# Redesigning an antibody Fv against a halobacterial acetyltransferase

The starting design was an antibody Fv modelled against a helix and neighboring loops of an amino-acid N-acetyltransferase from Halobacteria.

Target sequence: MGSVTLHLAEGDLDYAERLLSRSDLPVEDITASPVEMYYATAAAERIGIGGLEEYGDVGLLRSVVVEPSKRGQGYGSMLCESLETIARDRGVETLYLLTTTASDFFASEGYTTVERSIAPDAVQNTTEFGELCPSTAVCMRKTL

Starting design: VH: EVQLVESGGGLIQPGGSLRLSCAASGLIFSLVRMSWVRQAPGKGLEWVSVIDVGGKTKYADSVKGRFTISRDNSKNTLYLQMNSLRAEDTAVYYCARLSIDTSSWGQGTLVTVSS VL: DIQMTQSPSSLSASVGDRVTITCQASQDIDHYLNWYQQKPGKAPKLLIYDASLLQTGVPSRFSGSGSGTDFTFTISSLQPEDIATYYCQQDFGFPLTFGQGTRLEIK

All structures were predicted, and every binding outcome was computed from them rather than measured. Numbering runs sequentially along each chain; binder residues carry VH or VL, and unprefixed residues belong to the target.

VH surrounded Asp24, with VH Arg97 supplying a salt bridge, while VL Asp50 and VL Asp91 paired with Arg22. Nearby, VL His31 and VL Tyr32 hydrogen-bonded to Glu67.

## Step 1. VH L98M and VL D30E

VH Leu98 in CDR-H3 had no persistent target contact, and VL Asp30 in CDR-L1 formed a salt bridge with Arg46. The predicted call on these replacements: better.

VH Met98 made no lasting contact either, and VL Glu30 kept the bridge. Its longer reach may have suited Arg46, but neither replacement was tested alone. Both entered the working design.

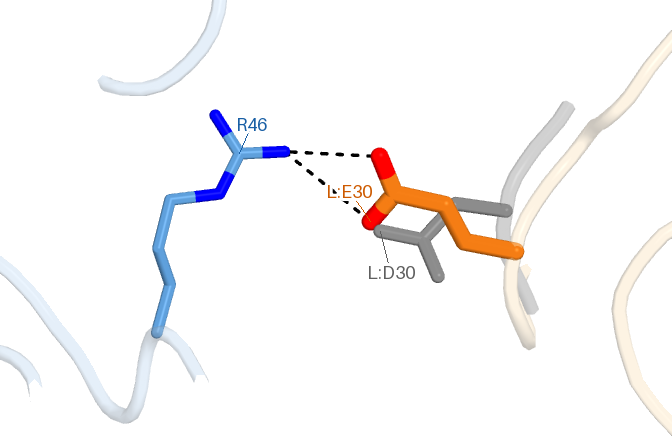
VL D30E beside Arg46, with the old side chain gray, the new one orange and target residues blue. The close-ups each come from a single predicted structure, whose polar contacts are dashed; some don't hold up in repeat predictions, and the text doesn't count them.

## Step 2. VH R33H and VL D91Y

VH Arg33 in CDR-H1 hydrogen-bonded to Ser21 and Asp24, while VL Asp91 in CDR-L3 paired with Arg22. In the presence of these replacements, predicted binding appeared greatly diminished.

VH His33 bonded to the backbone of Leu20 and Leu25, and VL Tyr91 to that of Ser21. These bonds probably could not make up for the lost Arg22 salt bridge, though either replacement could have been responsible.

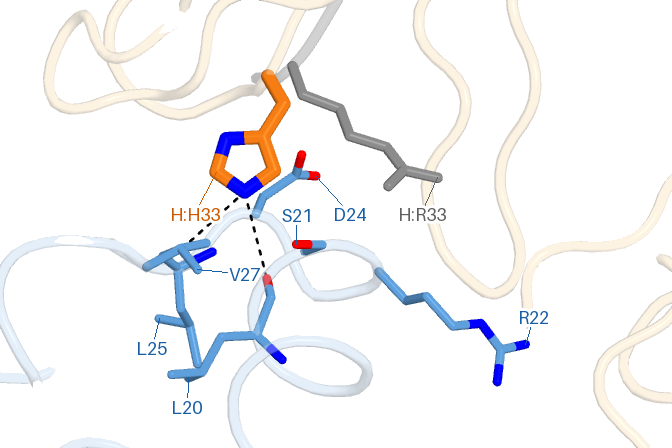
VH R33H among Leu20, Ser21, Asp24 and Leu25.

## Step 3. VH L31P and VL Y32H

VH Leu31 in CDR-H1 rested against Pro134. VL Tyr32 in CDR-L1 lay against Arg18 and Arg22 and hydrogen-bonded to Glu67. With both replaced, the binder was predicted to grip the target far worse.

VH Pro31 only grazed Asp24, and VL His32 bonded to Arg22 but left Arg18 and Glu67. Lost packing on both chains plausibly explained the decline.

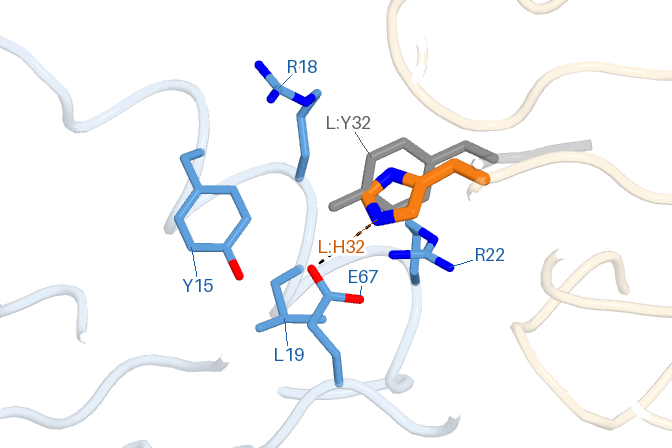
VL Y32H near Arg18, Arg22 and Glu67.

## Step 4. VH K56R

VH Lys56 in CDR-H2 formed a salt bridge with Glu28. The computed call on arginine here: better.

VH Arg56 bridged to Glu17 instead while lying along Val27 and Glu28, and VH Asp52 gained a hydrogen bond to Ser21. The longer side chain and flat guanidinium group probably combined charge pairing with packing. The replacement was kept.

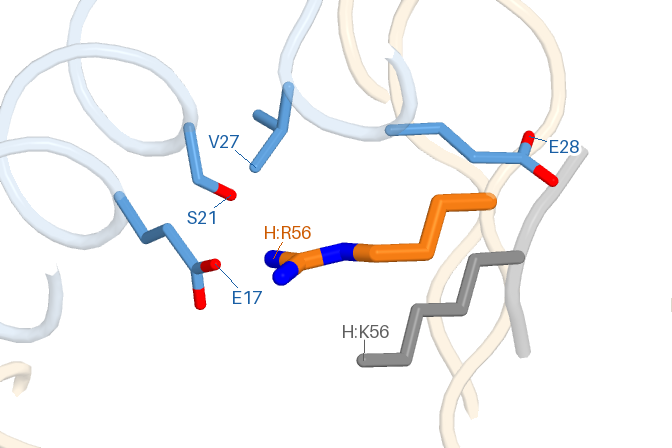
VH K56R with Glu17, Ser21, Val27 and Glu28.

## Step 5. VH L31Y and VH S99I

VH Leu31 touched the target's Thr100 and Pro134, and VH Ser99 in CDR-H3 hydrogen-bonded to Asp24. In the presence of the larger residues, modelled binding appeared diminished.

VH Tyr31 spread across Leu132, Cys133 and Pro134, while VH Ile99 met Arg22 and Asp24. Exchanging a hydroxyl for hydrocarbon beside a carboxylate may have been the cost.

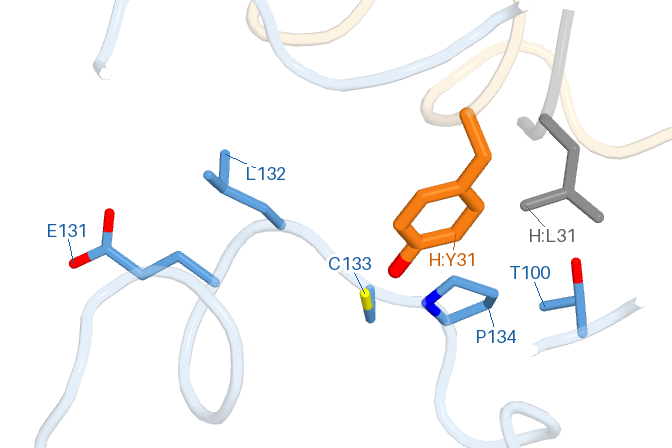
VH L31Y beside target Thr100, Leu132, Cys133 and Pro134.

## Step 6. VH V32F, VL D50A and VL F92R

VH Val32 in CDR-H1 touched Asp24, VL Asp50 in CDR-L2 paired with Arg22, and VL Phe92 in CDR-L3 held Arg18 through packing and a backbone hydrogen bond. With these replacements, the binder was expected to grip far worse.

VH Phe32 still touched Asp24, but VL Ala50 lost the bridge and VL Arg92 put positive charge beside Arg18. Both VL changes probably clashed with the needs of this basic patch.

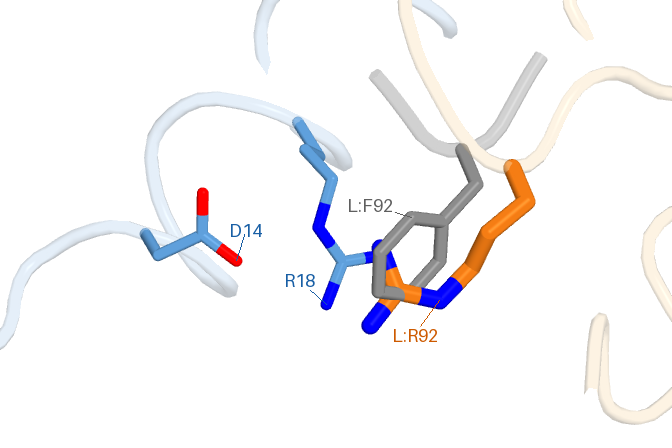
VL F92R near Asp14 and Arg18.

## Step 7. VL D50E

VL Asp50 paired with Arg22 while sitting close to the like-charged Glu67. The predicted call on lengthening it: far worse.

VL Glu50 touched Pro68 and stayed near Glu67 but lost Arg22, and VL His31 lost its bond to Glu67. The extra methylene apparently sacrificed the attraction while preserving the repulsion.

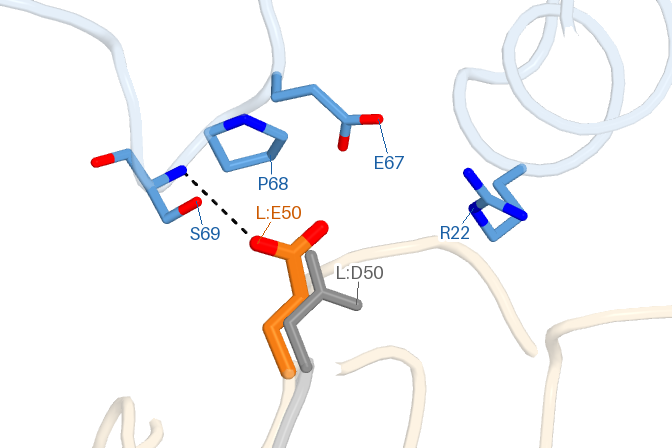
VL D50E among Arg22, Glu67, Pro68 and Ser69.

## Step 8. VH V53E and VH R56L

In CDR-H2, VH Val53 touched Asp24 and Pro26, and VH Arg56 bridged to Glu17. In the presence of this pair of replacements, computed binding appeared diminished.

VH Glu53 lay against Leu25 and Pro26, and VH Leu56 reached only Glu28. Removing a positive charge and adding a negative one likely suited this acidic stretch poorly.

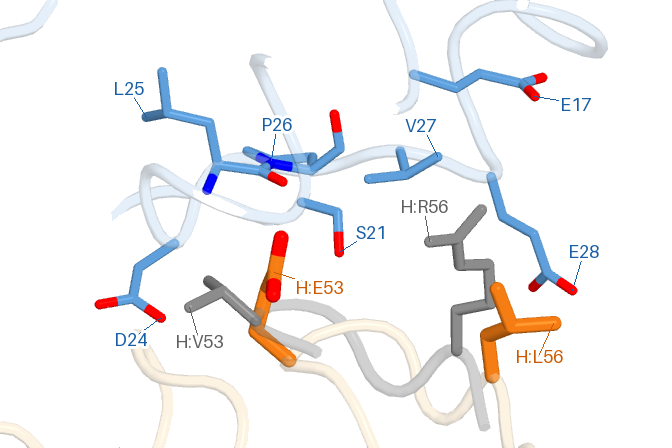
VH V53E and VH R56L with Glu17, Asp24, Pro26 and Glu28.

## Step 9. VL E30R

VL Glu30 formed a salt bridge with Arg46. With its charge reversed, the binder was predicted to grip far worse.

VL Arg30 remained near Arg46, so attraction presumably became repulsion. The framework residue VL Tyr49 also lost contact with Pro68.

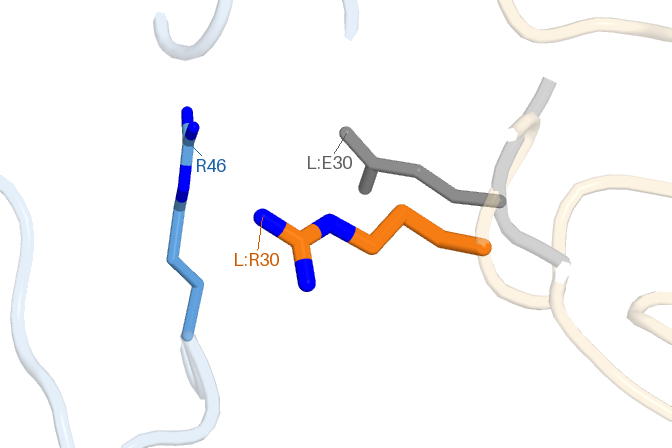
VL E30R beside Arg46.

## Step 10. VH D52N, VH G55A and VL Y32F

In CDR-H2, VH Asp52 bonded to Ser21 and VH Gly55 brushed Glu28; VL Tyr32 bonded to Glu67. The modelled call on this combination: far worse.

The new VH residues kept those contacts, but VH Arg56 lost Glu17 and Val27. VL Phe32 touched Arg18, Leu19 and Arg22 but had no hydroxyl for Glu67. Either chain's losses could have mattered.

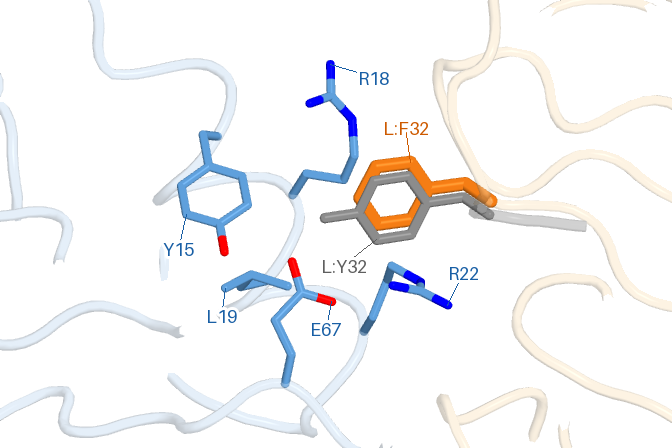
VL Y32F among Arg18, Leu19, Arg22 and Glu67.

## Step 11. VH D52Y

VH Asp52 hydrogen-bonded to Ser21. In the presence of tyrosine, predicted binding appeared sharply diminished.

VH Tyr52 leaned on Val27 instead, while VH Arg56 lost Val27 and VH Val53 lost Asp24 and Pro26. The bulky ring probably displaced its neighbors in the loop.

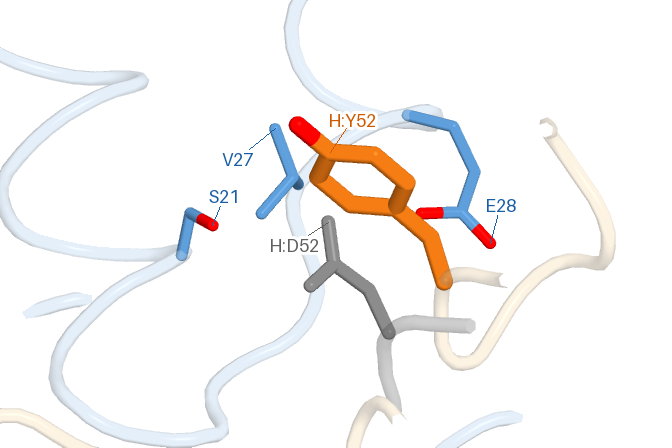
VH D52Y near Ser21, Val27 and Glu28.

## Step 12. VH L31E

VH Leu31 contacted the target's Thr100 and Pro134. With glutamate there, the binder was expected to grip about the same.

VH Glu31 retained only Pro134, suggesting that its methylene groups supplied enough packing. The working design kept leucine.

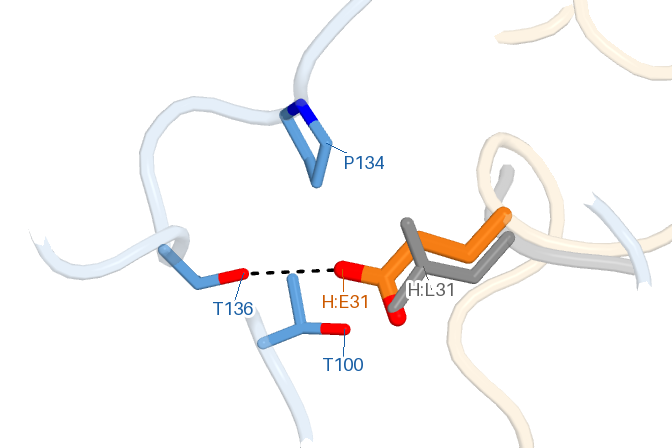
VH L31E with target Thr100, Pro134 and Thr136.

## Step 13. VH S30G, VH L31E and VH I100A

VH Ser30 in CDR-H1 had no stable contact, and VH Leu31 touched the target's Thr100 and Pro134. VH Ile100 in CDR-H3 touched Pro68 and Arg22, sharing a backbone hydrogen bond with the latter. The predicted call on these replacements: better.

VH Gly30 made no lasting contact, VH Glu31 bonded to Thr136, and VH Ala100 kept Arg22 but released Pro68. VH Asp101 gained a salt bridge with Arg71. Since VH L31E alone had been neutral, the gain probably required at least one of its companions. All three were carried forward.

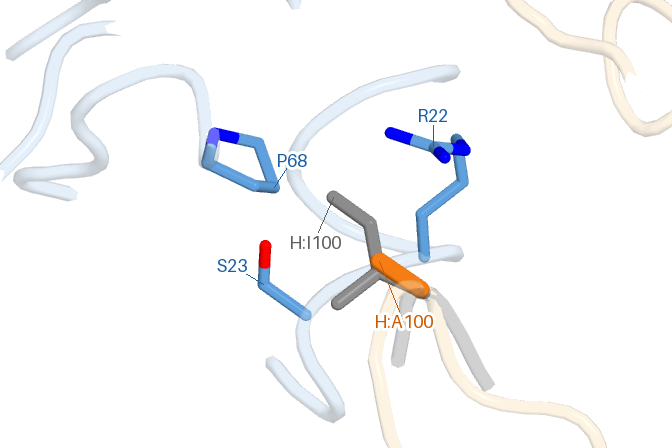
VH I100A beside Arg22, Ser23 and Pro68.

## Step 14. VH R56A, VH A100F and VL Y32H

VH Arg56 paired with Glu17, VH Ala100 held Arg22, and VL Tyr32 spanned Arg18, Arg22 and Glu67. In the presence of these replacements, modelled binding appeared greatly diminished.

VH Phe100 added contacts with Ser23, Pro68 and Arg71, but the Glu17 and Arg71 bridges vanished, and VL His32 again missed Glu67. The polar losses likely outweighed the added packing.

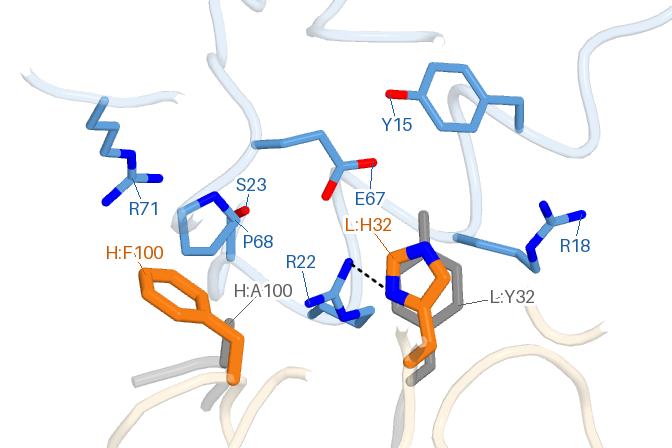
VL Y32H and VH A100F with Arg18, Arg22, Glu67, Pro68 and Arg71.

## Step 15. VH D52G, VL D91N and VL F92M

VH Asp52 bonded to Ser21, VL Asp91 paired with Arg22, and VL Phe92 held Arg18. With all three replaced, the binder was predicted to grip far worse.

VH Gly52 lost contact, VL Asn91 touched Arg22 without a salt bridge, and VL Met92 merely skimmed Arg18. Weakened contacts along this helix were the likely cause, though their shares could not be separated.

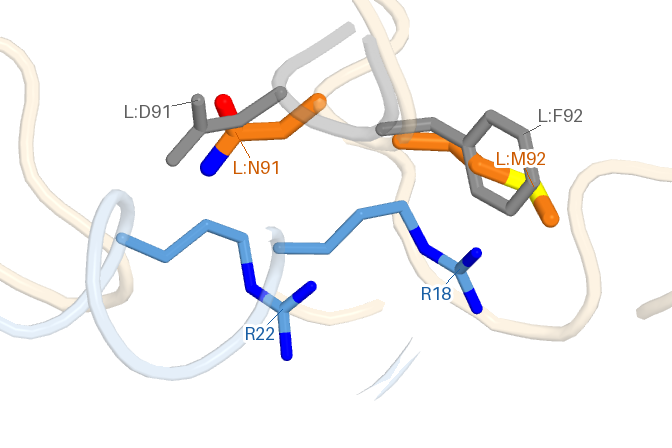
VL D91N and VL F92M beside Arg18 and Arg22.

## Step 16. VH V32I and VH A100P

VH Val32 touched Asp24, and VH Ala100 shared a backbone hydrogen bond with Arg22. The computed call on this pair: no appreciable difference.

Both new residues kept their packing partners, although proline, lacking an amide hydrogen, lost the bond. The contacts did not explain why this was tolerated. Neither replacement was kept.

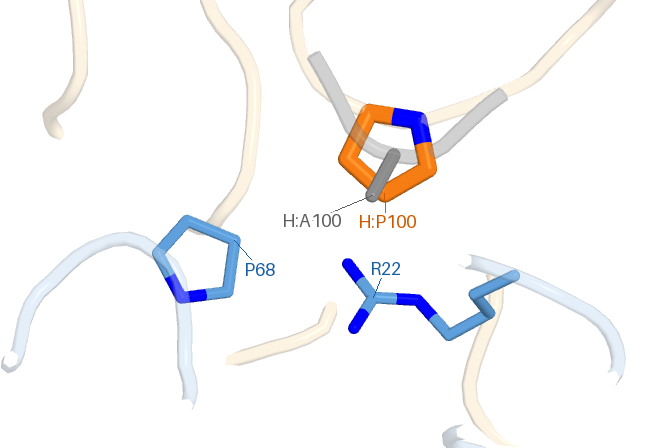
VH A100P near Arg22 and Pro68.

## Step 17. VL D50E

VL Asp50 still paired with Arg22 in the updated working design. In the presence of glutamate, predicted binding appeared diminished.

VL Glu50 now hydrogen-bonded to Ser69 but again gave up Arg22 and stayed near Glu67. The repeat suggested that this site needed aspartate's shorter reach, and aspartate was retained.

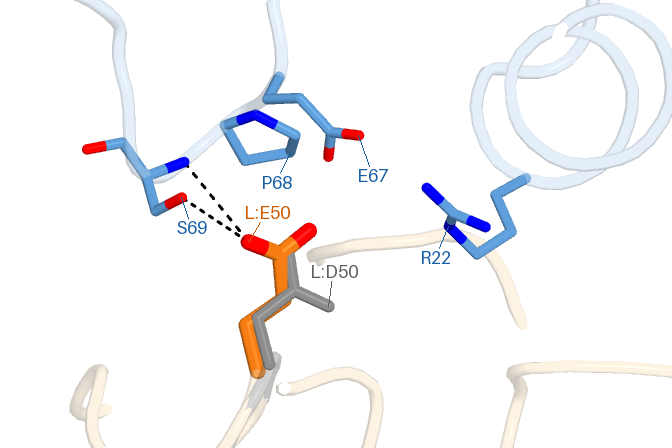
VL D50E with Arg22, Glu67, Pro68 and Ser69.

## The final design

The best design came from step 13 and carried VH S30G, L31E, K56R, L98M and I100A with VL D30E. It was predicted to bind far better than the start, with a confidently modelled interface.

Final sequences: VH: EVQLVESGGGLIQPGGSLRLSCAASGLIFGEVRMSWVRQAPGKGLEWVSVIDVGGRTKYADSVKGRFTISRDNSKNTLYLQMNSLRAEDTAVYYCARMSADTSSWGQGTLVTVSS VL: DIQMTQSPSSLSASVGDRVTITCQASQDIEHYLNWYQQKPGKAPKLLIYDASLLQTGVPSRFSGSGSGTDFTFTISSLQPEDIATYYCQQDFGFPLTFGQGTRLEIK

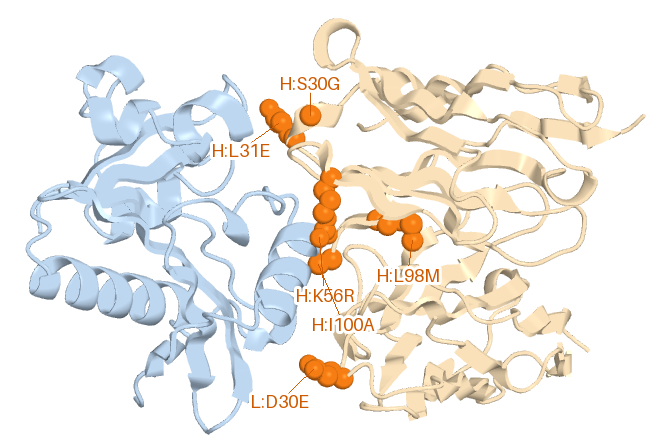
The whole final complex, with the target pale blue, the binder pale orange and side chains differing from the start as orange spheres.

## What the target wants

The predictions favored precisely placed complementary charges: aspartates at VL 50 and VL 91 around Arg22, an acid at VL 30 for Arg46, and arginine at VH 56 for Glu17. The favored design also held Ser21 through VH Arg33 and VH Asp52, Asp24 through VH Arg97 and VH Ser99, and Arg71 through VH Asp101. VL Tyr32 and VL Phe92 offered aromatic surfaces to Arg18, with the tyrosine also bonding to Glu67, although both were varied only in combinations.

VH 31 accepted leucine or glutamate, and VH 100 accommodated compact alanine or proline. The predictions disfavored positive charge facing Arg46, a bulky ring at VH 52, a longer acid at VL 50, and combinations that traded salt bridges or side-chain hydrogen bonds for extra packing.